Mutations in an antibody Fv modelled against a beta-lactamase inhibitor

The starting design was an antibody Fv that sat across a face of strands and loops on the beta-lactamase inhibitor (BLIP) from Gallaecimonas, touching it with both chains. Nothing here rests on binding measurements: all structures and outcomes were computed.

Target sequence: MKRWILPFALMAALAGCSKVTLENYDKLSVGMKKADVEALLGKADSCGDAVLKAQSCQWKSGDKTITVQFLGDTVAVYSRAGF

Starting design: VH: EVKLEESGGGLVQPGGSMKLSCAASGFTFSEFFMDWVRQSPEKGLEWVAEIDTKSENYAIHYAESVKGRFTVSRDDSKSSVYLQMNSLRAEDTGIYYCSGAIFAYWGQGTLVTVSA VL: QVVLTQSPGIMSASPGEKVTITCSASSSVYRIYWFQQKPGTSPKLWIYSTSYLVSGVPARFRGSGSGTSYSLTISRMEAEDAATYYCQQIGEDSVTFGGGTKLEIK

Modelled complex:
């Protein structure tokens, strides 16, 4: 009975939920707005303190990390690790 | 591609004046504060001036060593930042860089030589 | 005004050696930026917000620290890492750089 409750489509949907991808990273640009970054990558997993309008935020999936430094709501620097 | 290009450097006598320009492209210039940084063998990298965005009322800050002698300005319609330098001294000699996007981008620099 | 003191001023390292460059602040700062400069070129942002590597910076680089004490570490020196490294802080009304550390390959 329980061996039949795990359809293949459910497992594929879970695997496809991460937005921390090289394709999405390549869509980032300097000057992009924070709202557009969140539309692309989802809500940040963590953000540091906003000091003097500068704040760095991270998106993580496993060992993959995308980091963005904002000035106010505007992307200034971004980088990736673990891809 | 982001580019910053400084111009206007050269030889000038002590007490003279000079105006530097920096033209920017490849990023949303008007959204970032812009800075001037100079470099010499004696002092290394030395921050000179900063001008903020329109939303910050173009707030300006200077290093103490240049206050009253230098004026920074920007023209967002031309994606350009400027440095007016007056009452120049030998200690102002160096390579002058403009920098943007929280110092992520730098131009190649323009040489200013203040010598009798 | 925050003064940044880098140590050492000059150092040499053999290939494969661990390198540590320090940046001391005269008062507490929130974060440090690191720049690499090779002769005849402009400074390049290398590490931002204390610990994040700029794209293309080798994973052997690490930035760390808090308060008044910060460091740049290279886990295994390579010839291409020979350069001058500057630390920087950004304050409310001023920006300051450290005096630089010239790193040479033996």
């Amino acid at each position: 009975m329980k061996r039949w409750i795990l359809p293949f489509a459910l497992m594929a949907a879970l695997a496809g939920c991460s937005k921390v991808t090289l394709e999405n990273y390549d869509k980032l640009s300097v000057g992009m707005k924070k709202a557009d970054v969140e539309a692309l990558l989802g809500k940040a997993d963590s953000c540091g303190d906003a000091v003097l309008k500068a704040q760095s935020c991270q998106w993580k999936s496993g060992d993959k990390t995308i980091t963005v430094q904002f000035l106010g709501d505007t992307v200034a620097v971004y980088s990736r690790a673990g891809f | 591609e982001v580019k910053l290009e400084e111009s206007g450097g050269g030889l000038v006598q002590p007490g003279g004046s000079m105006k530097l320009s920096c033209a920017a492209s490849g990023f949303t210039f008007s959204e970032f504060f812009m800075d001037w940084v100079r470099q010499s063998p004696e002092k290394g990298l030395e921050w000179v001036a900063e001008i903020d965005t329109k939303s910050e009322n173009y707030a300006i800050h200077y290093a103490e060593s240049v206050k009253g002698r230098f004026t920074v300005s920007r023209d967002d319609s031309k994606s350009s930042v400027y440095l007016q330098m007056n009452s120049l001294r030998a200690e102002d000699t160096g390579i002058y860089y403009c920098s943007g996007a929280i110092f992520a981008y730098w131009g190649q620099g323009t040489l200013v030589t203040v010598s009798a | 005004q925050v003064v940044l003191t880098q140590s050492p001023g000059i150092m040499s390292a053999s290939p494969g050696e661990k390198v540590t460059i320090t940046c001391s602040a005269s008062s507490s700062v929130y974060r440090i930026y690191w720049f690499q400069q090779k002769p005849g070129t402009s400074p390049k942002l290398w590490i931002y917000s204390t610990s994040y590597l700029v794209s293309g910076v080798p994973a052997r680089f690490r930035g760390s620290g808090s308060g008044t004490s910060y460091s740049l570490t290279i886990s295994r020196m390579e010839a291409e890492d020979a350069a001058t490294y500057y630390c920087q802080q950004i304050g409310e009304d001023s920006v300051t750089f450290g005096g630089g550390t010239k790193l040479e390959i033996k």

Residues are numbered sequentially along each chain, and antibody residues are marked heavy or light. The heavy chain covered a largely nonpolar patch around target Val30, Leu71 and Ala76 and formed salt bridges to target Lys33 and Lys53. The light chain lay over the more polar surface around target Thr67, Gln69 and Ser79 and reached the loop containing target Asp49 and Val51.

The first design had isoleucine in place of light Tyr48 and tryptophan in place of light Ser55, and was predicted to weaken binding greatly. The tyrosine, a framework residue, had lain against target Thr67, Gln69, Val77 and Ser79, hydrogen bonding to the Thr67 backbone and to Ser79. The serine, in CDR-L2, had hydrogen bonded to target Tyr25. No reliable pose emerged, and the effects of the two mutations could not be separated.

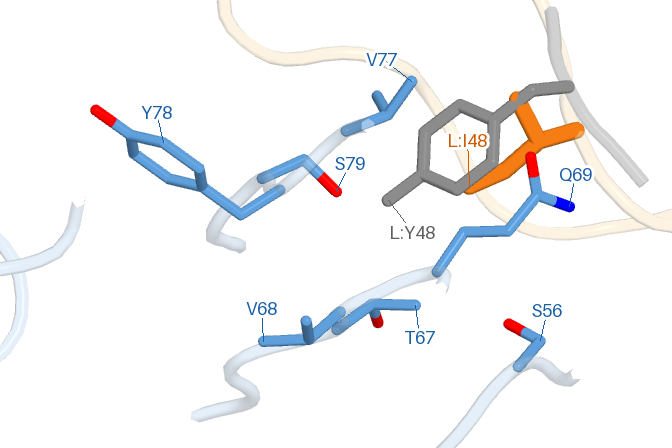
Isoleucine in place of light Tyr48 near target Thr67, Gln69, Val77 and Ser79, with the old side chain gray, the new one orange and the target blue. Dashes in these pictures mark polar contacts in a single prediction; the text goes by what most predictions agree on, which may be fewer bonds.

With leucine in place of light Tyr48 as the only mutation, the modelled interface deteriorated sharply. Leucine still touched target Gln69 and Val77 but lost Thr67 and Ser79, along with the hydrogen bonds. Light Ser55 came against target Ser79, while some heavy chain contacts fell away. Nonpolar bulk alone apparently could not replace a ring with a hydroxyl at its tip.

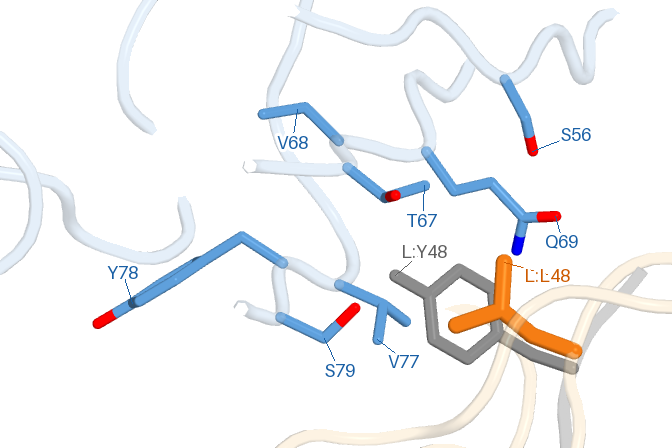
Leucine in place of light Tyr48, beside target Thr67, Gln69, Val77 and Ser79.

Tryptophan in place of light Arg31, together with methionine in place of light Ile90, left predicted binding about the same. In CDR-L1, the arginine had hydrogen bonded to the backbone of target Asp49, Val51 and Ala54, whereas tryptophan simply rested against Val51 and Ala54. Methionine in CDR-L3 only grazed target Leu52, as isoleucine had. Aromatic packing may have offset the lost hydrogen bonds. The starting design remained the best design so far.

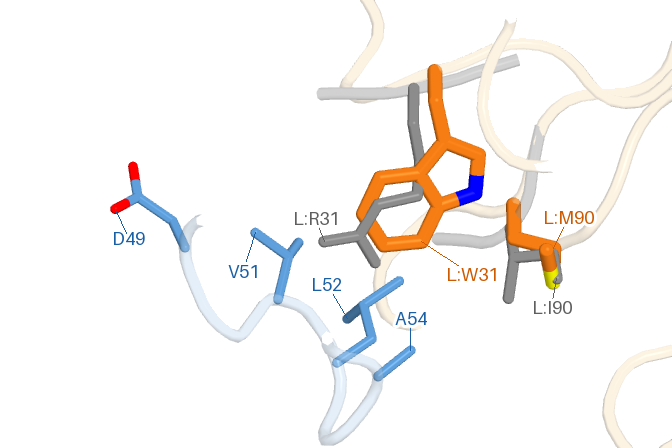
Tryptophan in place of light Arg31 and methionine in place of light Ile90, with target Asp49, Val51, Leu52 and Ala54.

A design with arginine in place of heavy Asp52 was expected to be a much weaker binder. This CDR-H2 aspartate had formed a salt bridge with target Lys53, and the mutant could not be placed with confidence. Putting a longer, positive side chain next to the lysine probably turned attraction into repulsion.

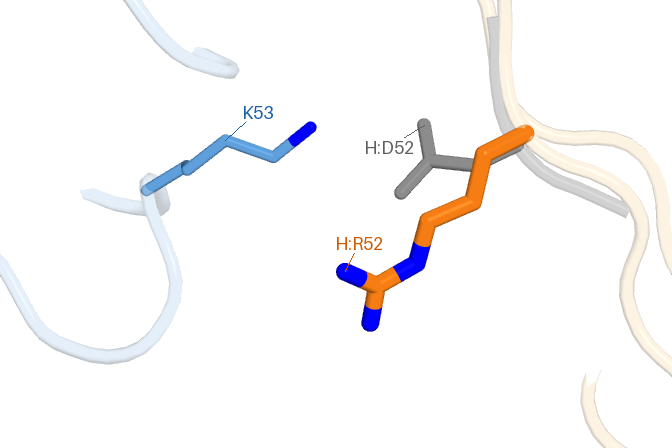
Arginine in place of heavy Asp52 near target Lys53, overlaid on the earlier design's pose.

Threonine in place of light Tyr52 was predicted to weaken binding severely. From CDR-L2, the tyrosine had spread over target Ser56, Gln58 and Thr67, but threonine reached only Thr67. The salt bridge from heavy Glu56 to target Lys53 also disappeared. A broad ring seemed to cover this stretch of strands in a way that a short side chain could not.

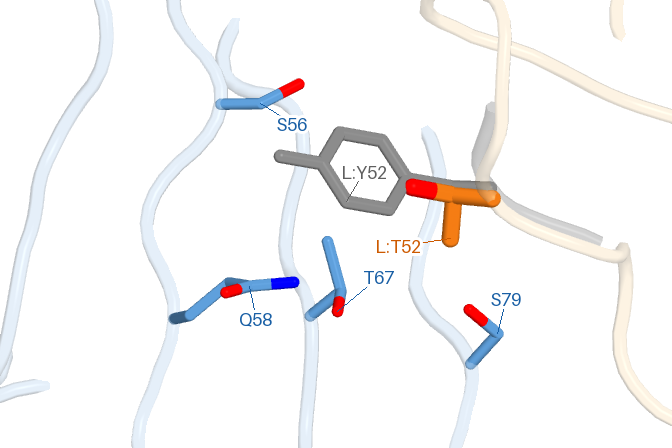
Threonine in place of light Tyr52, with target Ser56, Gln58 and Thr67.

When leucine stood in place of heavy Phe32, the modelled interface deteriorated. The CDR-H1 phenylalanine had nestled among target Val30, Gly31, Leu71, Thr74, Val75 and Ala76. Leucine kept only Thr74, and neighbouring heavy Glu31 lost its own contact with that residue. Although also hydrophobic, leucine was probably too small and the wrong shape to fill the site.

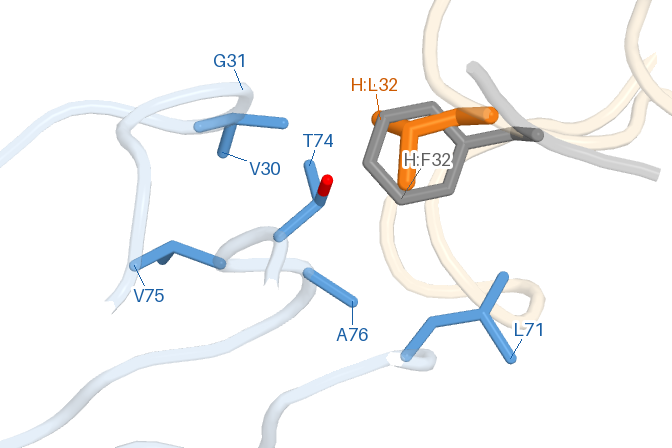
Leucine in place of heavy Phe32, among target Val30, Leu71, Thr74 and Ala76.

Proline in place of heavy Glu56 gave a design expected to be a far weaker binder. The CDR-H2 glutamate had lain against target Lys53 and formed a salt bridge with it. Proline removes that charge and restricts the backbone, and either could explain why no dependable pose was found.

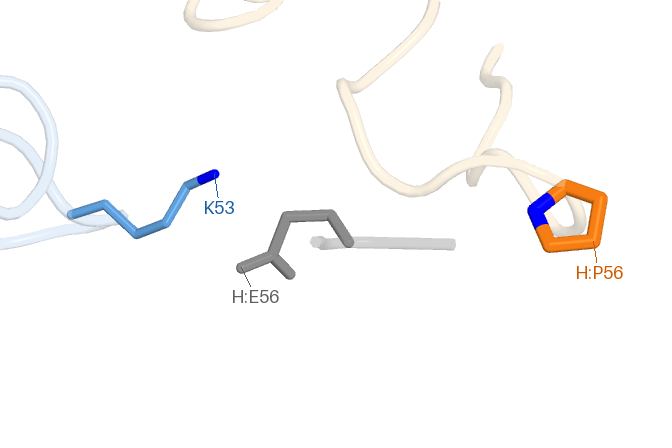
Proline in place of heavy Glu56 near target Lys53, overlaid on the earlier design's pose.

Leucine in place of heavy Phe32 returned alongside phenylalanine in place of light Tyr33, and the pair was predicted to weaken binding drastically. The CDR-L1 tyrosine had touched target Gln69 and hydrogen bonded to it, a bond that phenylalanine cannot make without the hydroxyl. The model gave no trustworthy pose. Since the leucine alone had cost less, losing the hydroxyl probably added to the damage, though that mutation was never tried by itself.

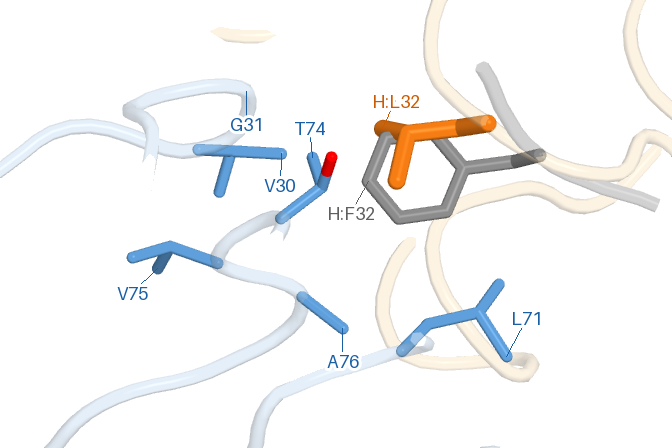
Leucine in place of heavy Phe32, with target Val30, Gly31, Leu71 and Ala76.

Alanine in place of light Tyr48 made the modelled interface deteriorate badly, leaving no credible pose. A methyl group could supply neither the ring's coverage of target Gln69 and Val77 nor the hydrogen bonds to Thr67 and Ser79. Together with the leucine result, this suggested that the site needed both the reach and the polar tip of tyrosine.

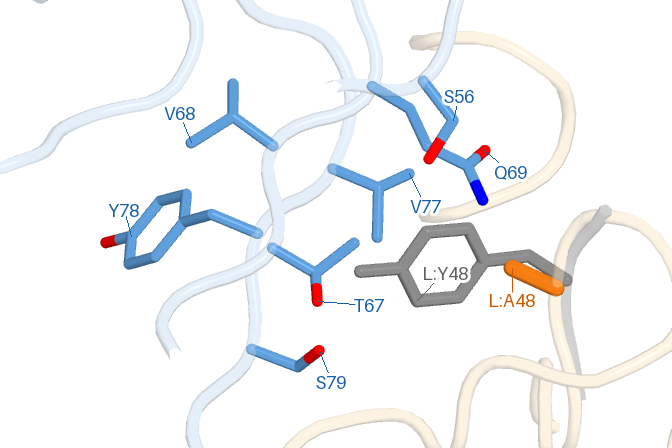
Alanine in place of light Tyr48, near target Thr67, Gln69, Val77 and Ser79.

Glutamate in place of heavy Lys54, combined with tyrosine in place of light Arg31, was predicted to strengthen binding. The tyrosine kept the hydrogen bond to the target Asp49 backbone and leaned on Val51, giving up the arginine's other contacts. Light Ser55 also lost its bond to target Tyr25, and light Tyr33 its packing against target Gln69. Heavy position 54, in CDR-H2, had no lasting contact before or after, although a negative charge might suit a loop facing target Lys53. Neither mutation could be credited alone, and both were carried forward in the best design so far.

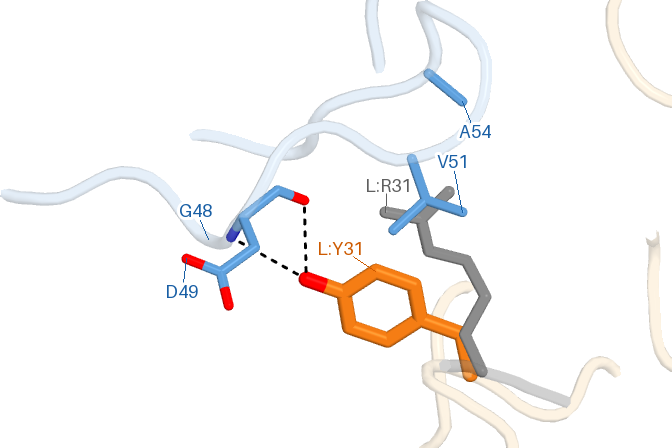
Tyrosine in place of light Arg31, with target Asp49, Val51 and Ala54.

On that background, leucine in place of heavy Glu31 and tyrosine in place of heavy Phe32 produced what was expected to be a much weaker binder. The glutamate had formed a salt bridge with target Lys33 and touched Thr74, while the phenylalanine had filled the adjacent nonpolar site. With no convincing pose, the cause remained open: it may have been the lost charge, a hydroxyl pushed into hydrophobic surroundings, or both.

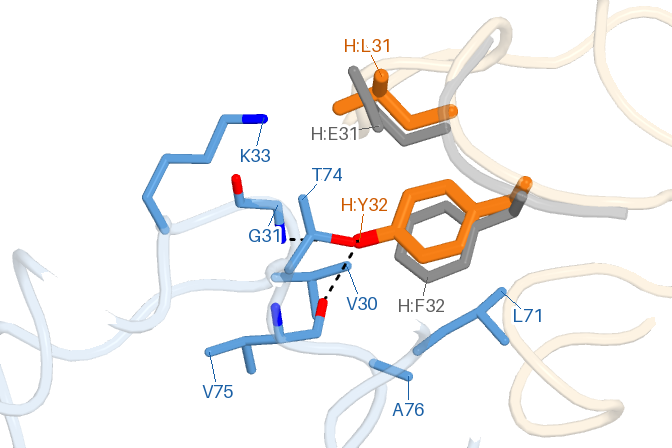
Leucine in place of heavy Glu31 and tyrosine in place of heavy Phe32, with target Val30, Lys33, Leu71 and Thr74.

Alanine in place of heavy Ile102 was predicted to weaken binding. From CDR-H3, isoleucine had touched target Gln69, Leu71 and Ala76, and alanine retained only Leu71. Heavy Phe27 also lost contact with target Val30, and heavy Glu56 with target Lys53. Shortening the side chain likely left a gap between the loop and the target's strands.

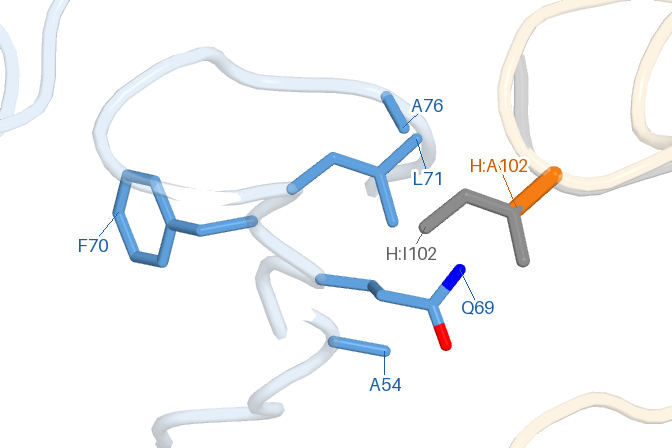
Alanine in place of heavy Ile102, with target Gln69, Leu71 and Ala76.

The modelled interface deteriorated steeply with proline in place of light Ile90. Proline actually sat more closely against target Leu52 than isoleucine had, while heavy Glu31 and Glu56 lost their packing on target Thr74 and Lys53, respectively. These shifts hardly explained so large an effect. Since methionine had been tolerated here in an earlier pair, proline may have distorted the CDR-L3 backbone.

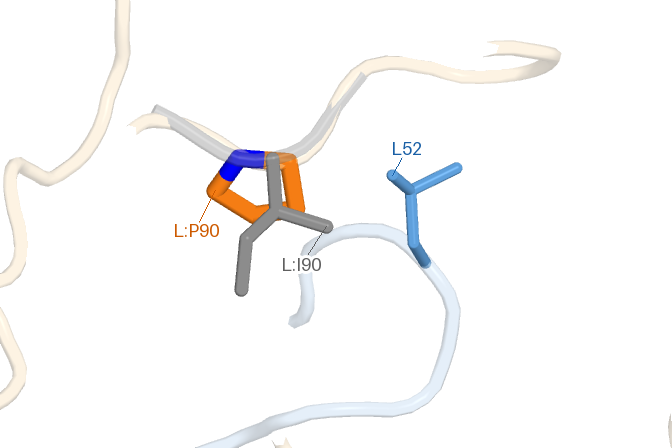
Proline in place of light Ile90, beside target Leu52.

With alanine in place of light Val54, the design was expected to be a stronger binder. Both side chains only brushed target Ser79, but light Leu45, in the framework, now met target Val77. The benefit was perhaps indirect, with a smaller residue in CDR-L2 letting its surroundings settle against the target. The alanine joined the best design so far.

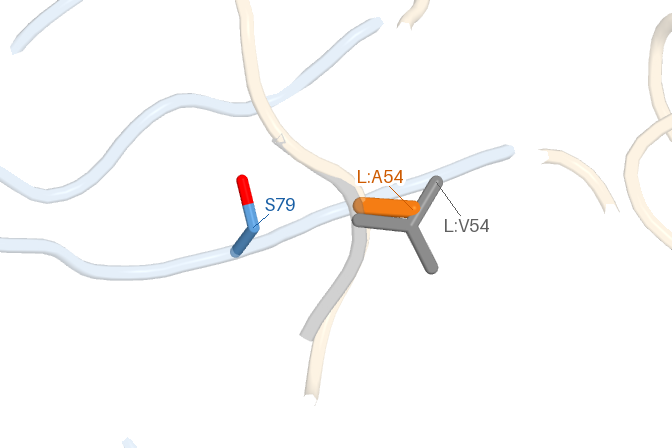
Alanine in place of light Val54, near target Ser79.

Adding tyrosine in place of heavy Phe33 improved the modelled interface, and this mutation was also kept. Either ring at this CDR-H1 position rested on target Leu71, and neighbouring heavy Phe32 regained its contact with target Gly31. The new hydroxyl made no evident hydrogen bond to the target, so the contacts offered only a partial explanation, possibly a small adjustment of the loop.

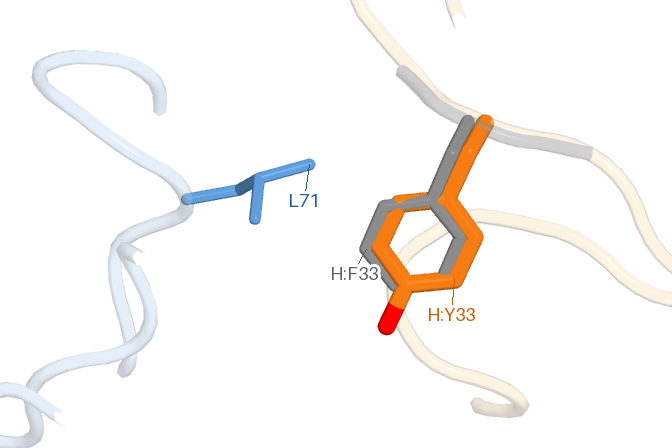
Tyrosine in place of heavy Phe33, beside target Leu71.

Tryptophan in place of heavy Phe32 was predicted to weaken binding relative to the best design so far. It held on to target Val30, Leu71 and Ala76 but lost Gly31, Thr74 and Val75. Heavy Ile102 traded target Ala76 for Ala54, and heavy Phe27 and Glu31 also lost packing. With both the smaller leucine and the larger tryptophan faring worse, the site appeared to select for the size and shape of phenylalanine.

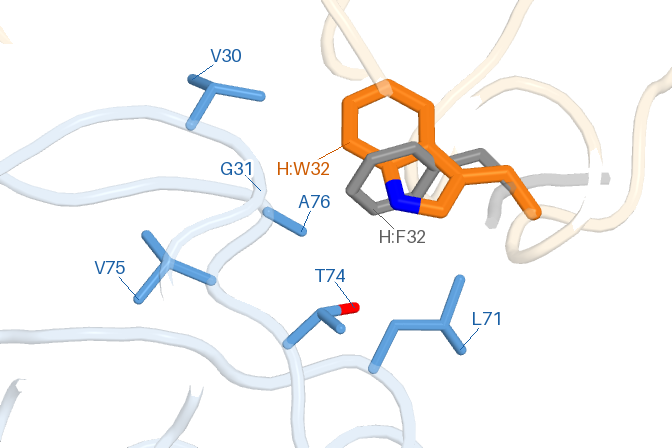
Tryptophan in place of heavy Phe32, among target Val30, Gly31, Leu71, Thr74 and Ala76.

The best design overall carried glutamate in place of heavy Lys54, tyrosine in place of heavy Phe33, tyrosine in place of light Arg31 and alanine in place of light Val54. It had a confidently modelled interface and was expected to be a much stronger binder than the starting design.

Final design: VH: EVKLEESGGGLVQPGGSMKLSCAASGFTFSEFYMDWVRQSPEKGLEWVAEIDTESENYAIHYAESVKGRFTVSRDDSKSSVYLQMNSLRAEDTGIYYCSGAIFAYWGQGTLVTVSA VL: QVVLTQSPGIMSASPGEKVTITCSASSSVYYIYWFQQKPGTSPKLWIYSTSYLASGVPARFRGSGSGTSYSLTISRMEAEDAATYYCQQIGEDSVTFGGGTKLEIK

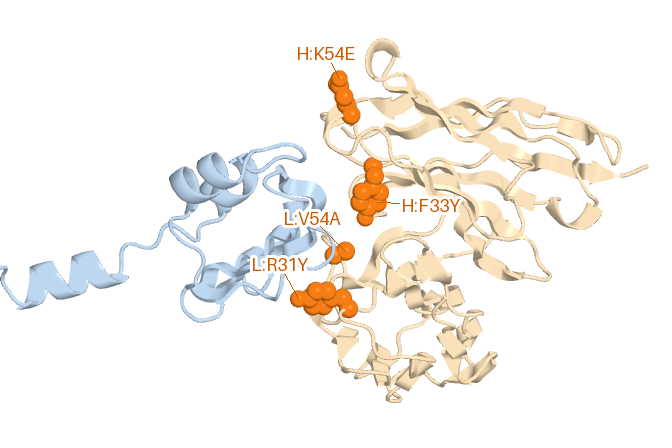
The whole final complex, with the target pale blue, the antibody pale orange and the side chains that differ from the start as orange spheres.

Against this target, the predictions favored phenylalanine at heavy 32 and a substantial hydrophobic side chain such as isoleucine at heavy 102, covering the patch around target Leu71 and Ala76, with tyrosine at heavy 33 alongside. On the more polar strands they favored tyrosines: light Tyr48 for packing and hydrogen bonds at target Thr67 and Ser79, light Tyr52 for coverage of target Ser56 and Gln58, and probably light Tyr33 for its bond to target Gln69. They also favored keeping heavy Asp52 and Glu56 on the side facing target Lys53, although only Glu56 retained its salt bridge in the final model. Alanine suited light 54, while support for heavy Glu31, heavy Glu54 and light Tyr31 came only from paired mutations. The changes to avoid, by these predictions, were shrinking the main packing residues, enlarging heavy Phe32, placing positive charge beside target Lys53, and putting proline at heavy 56 or light 90.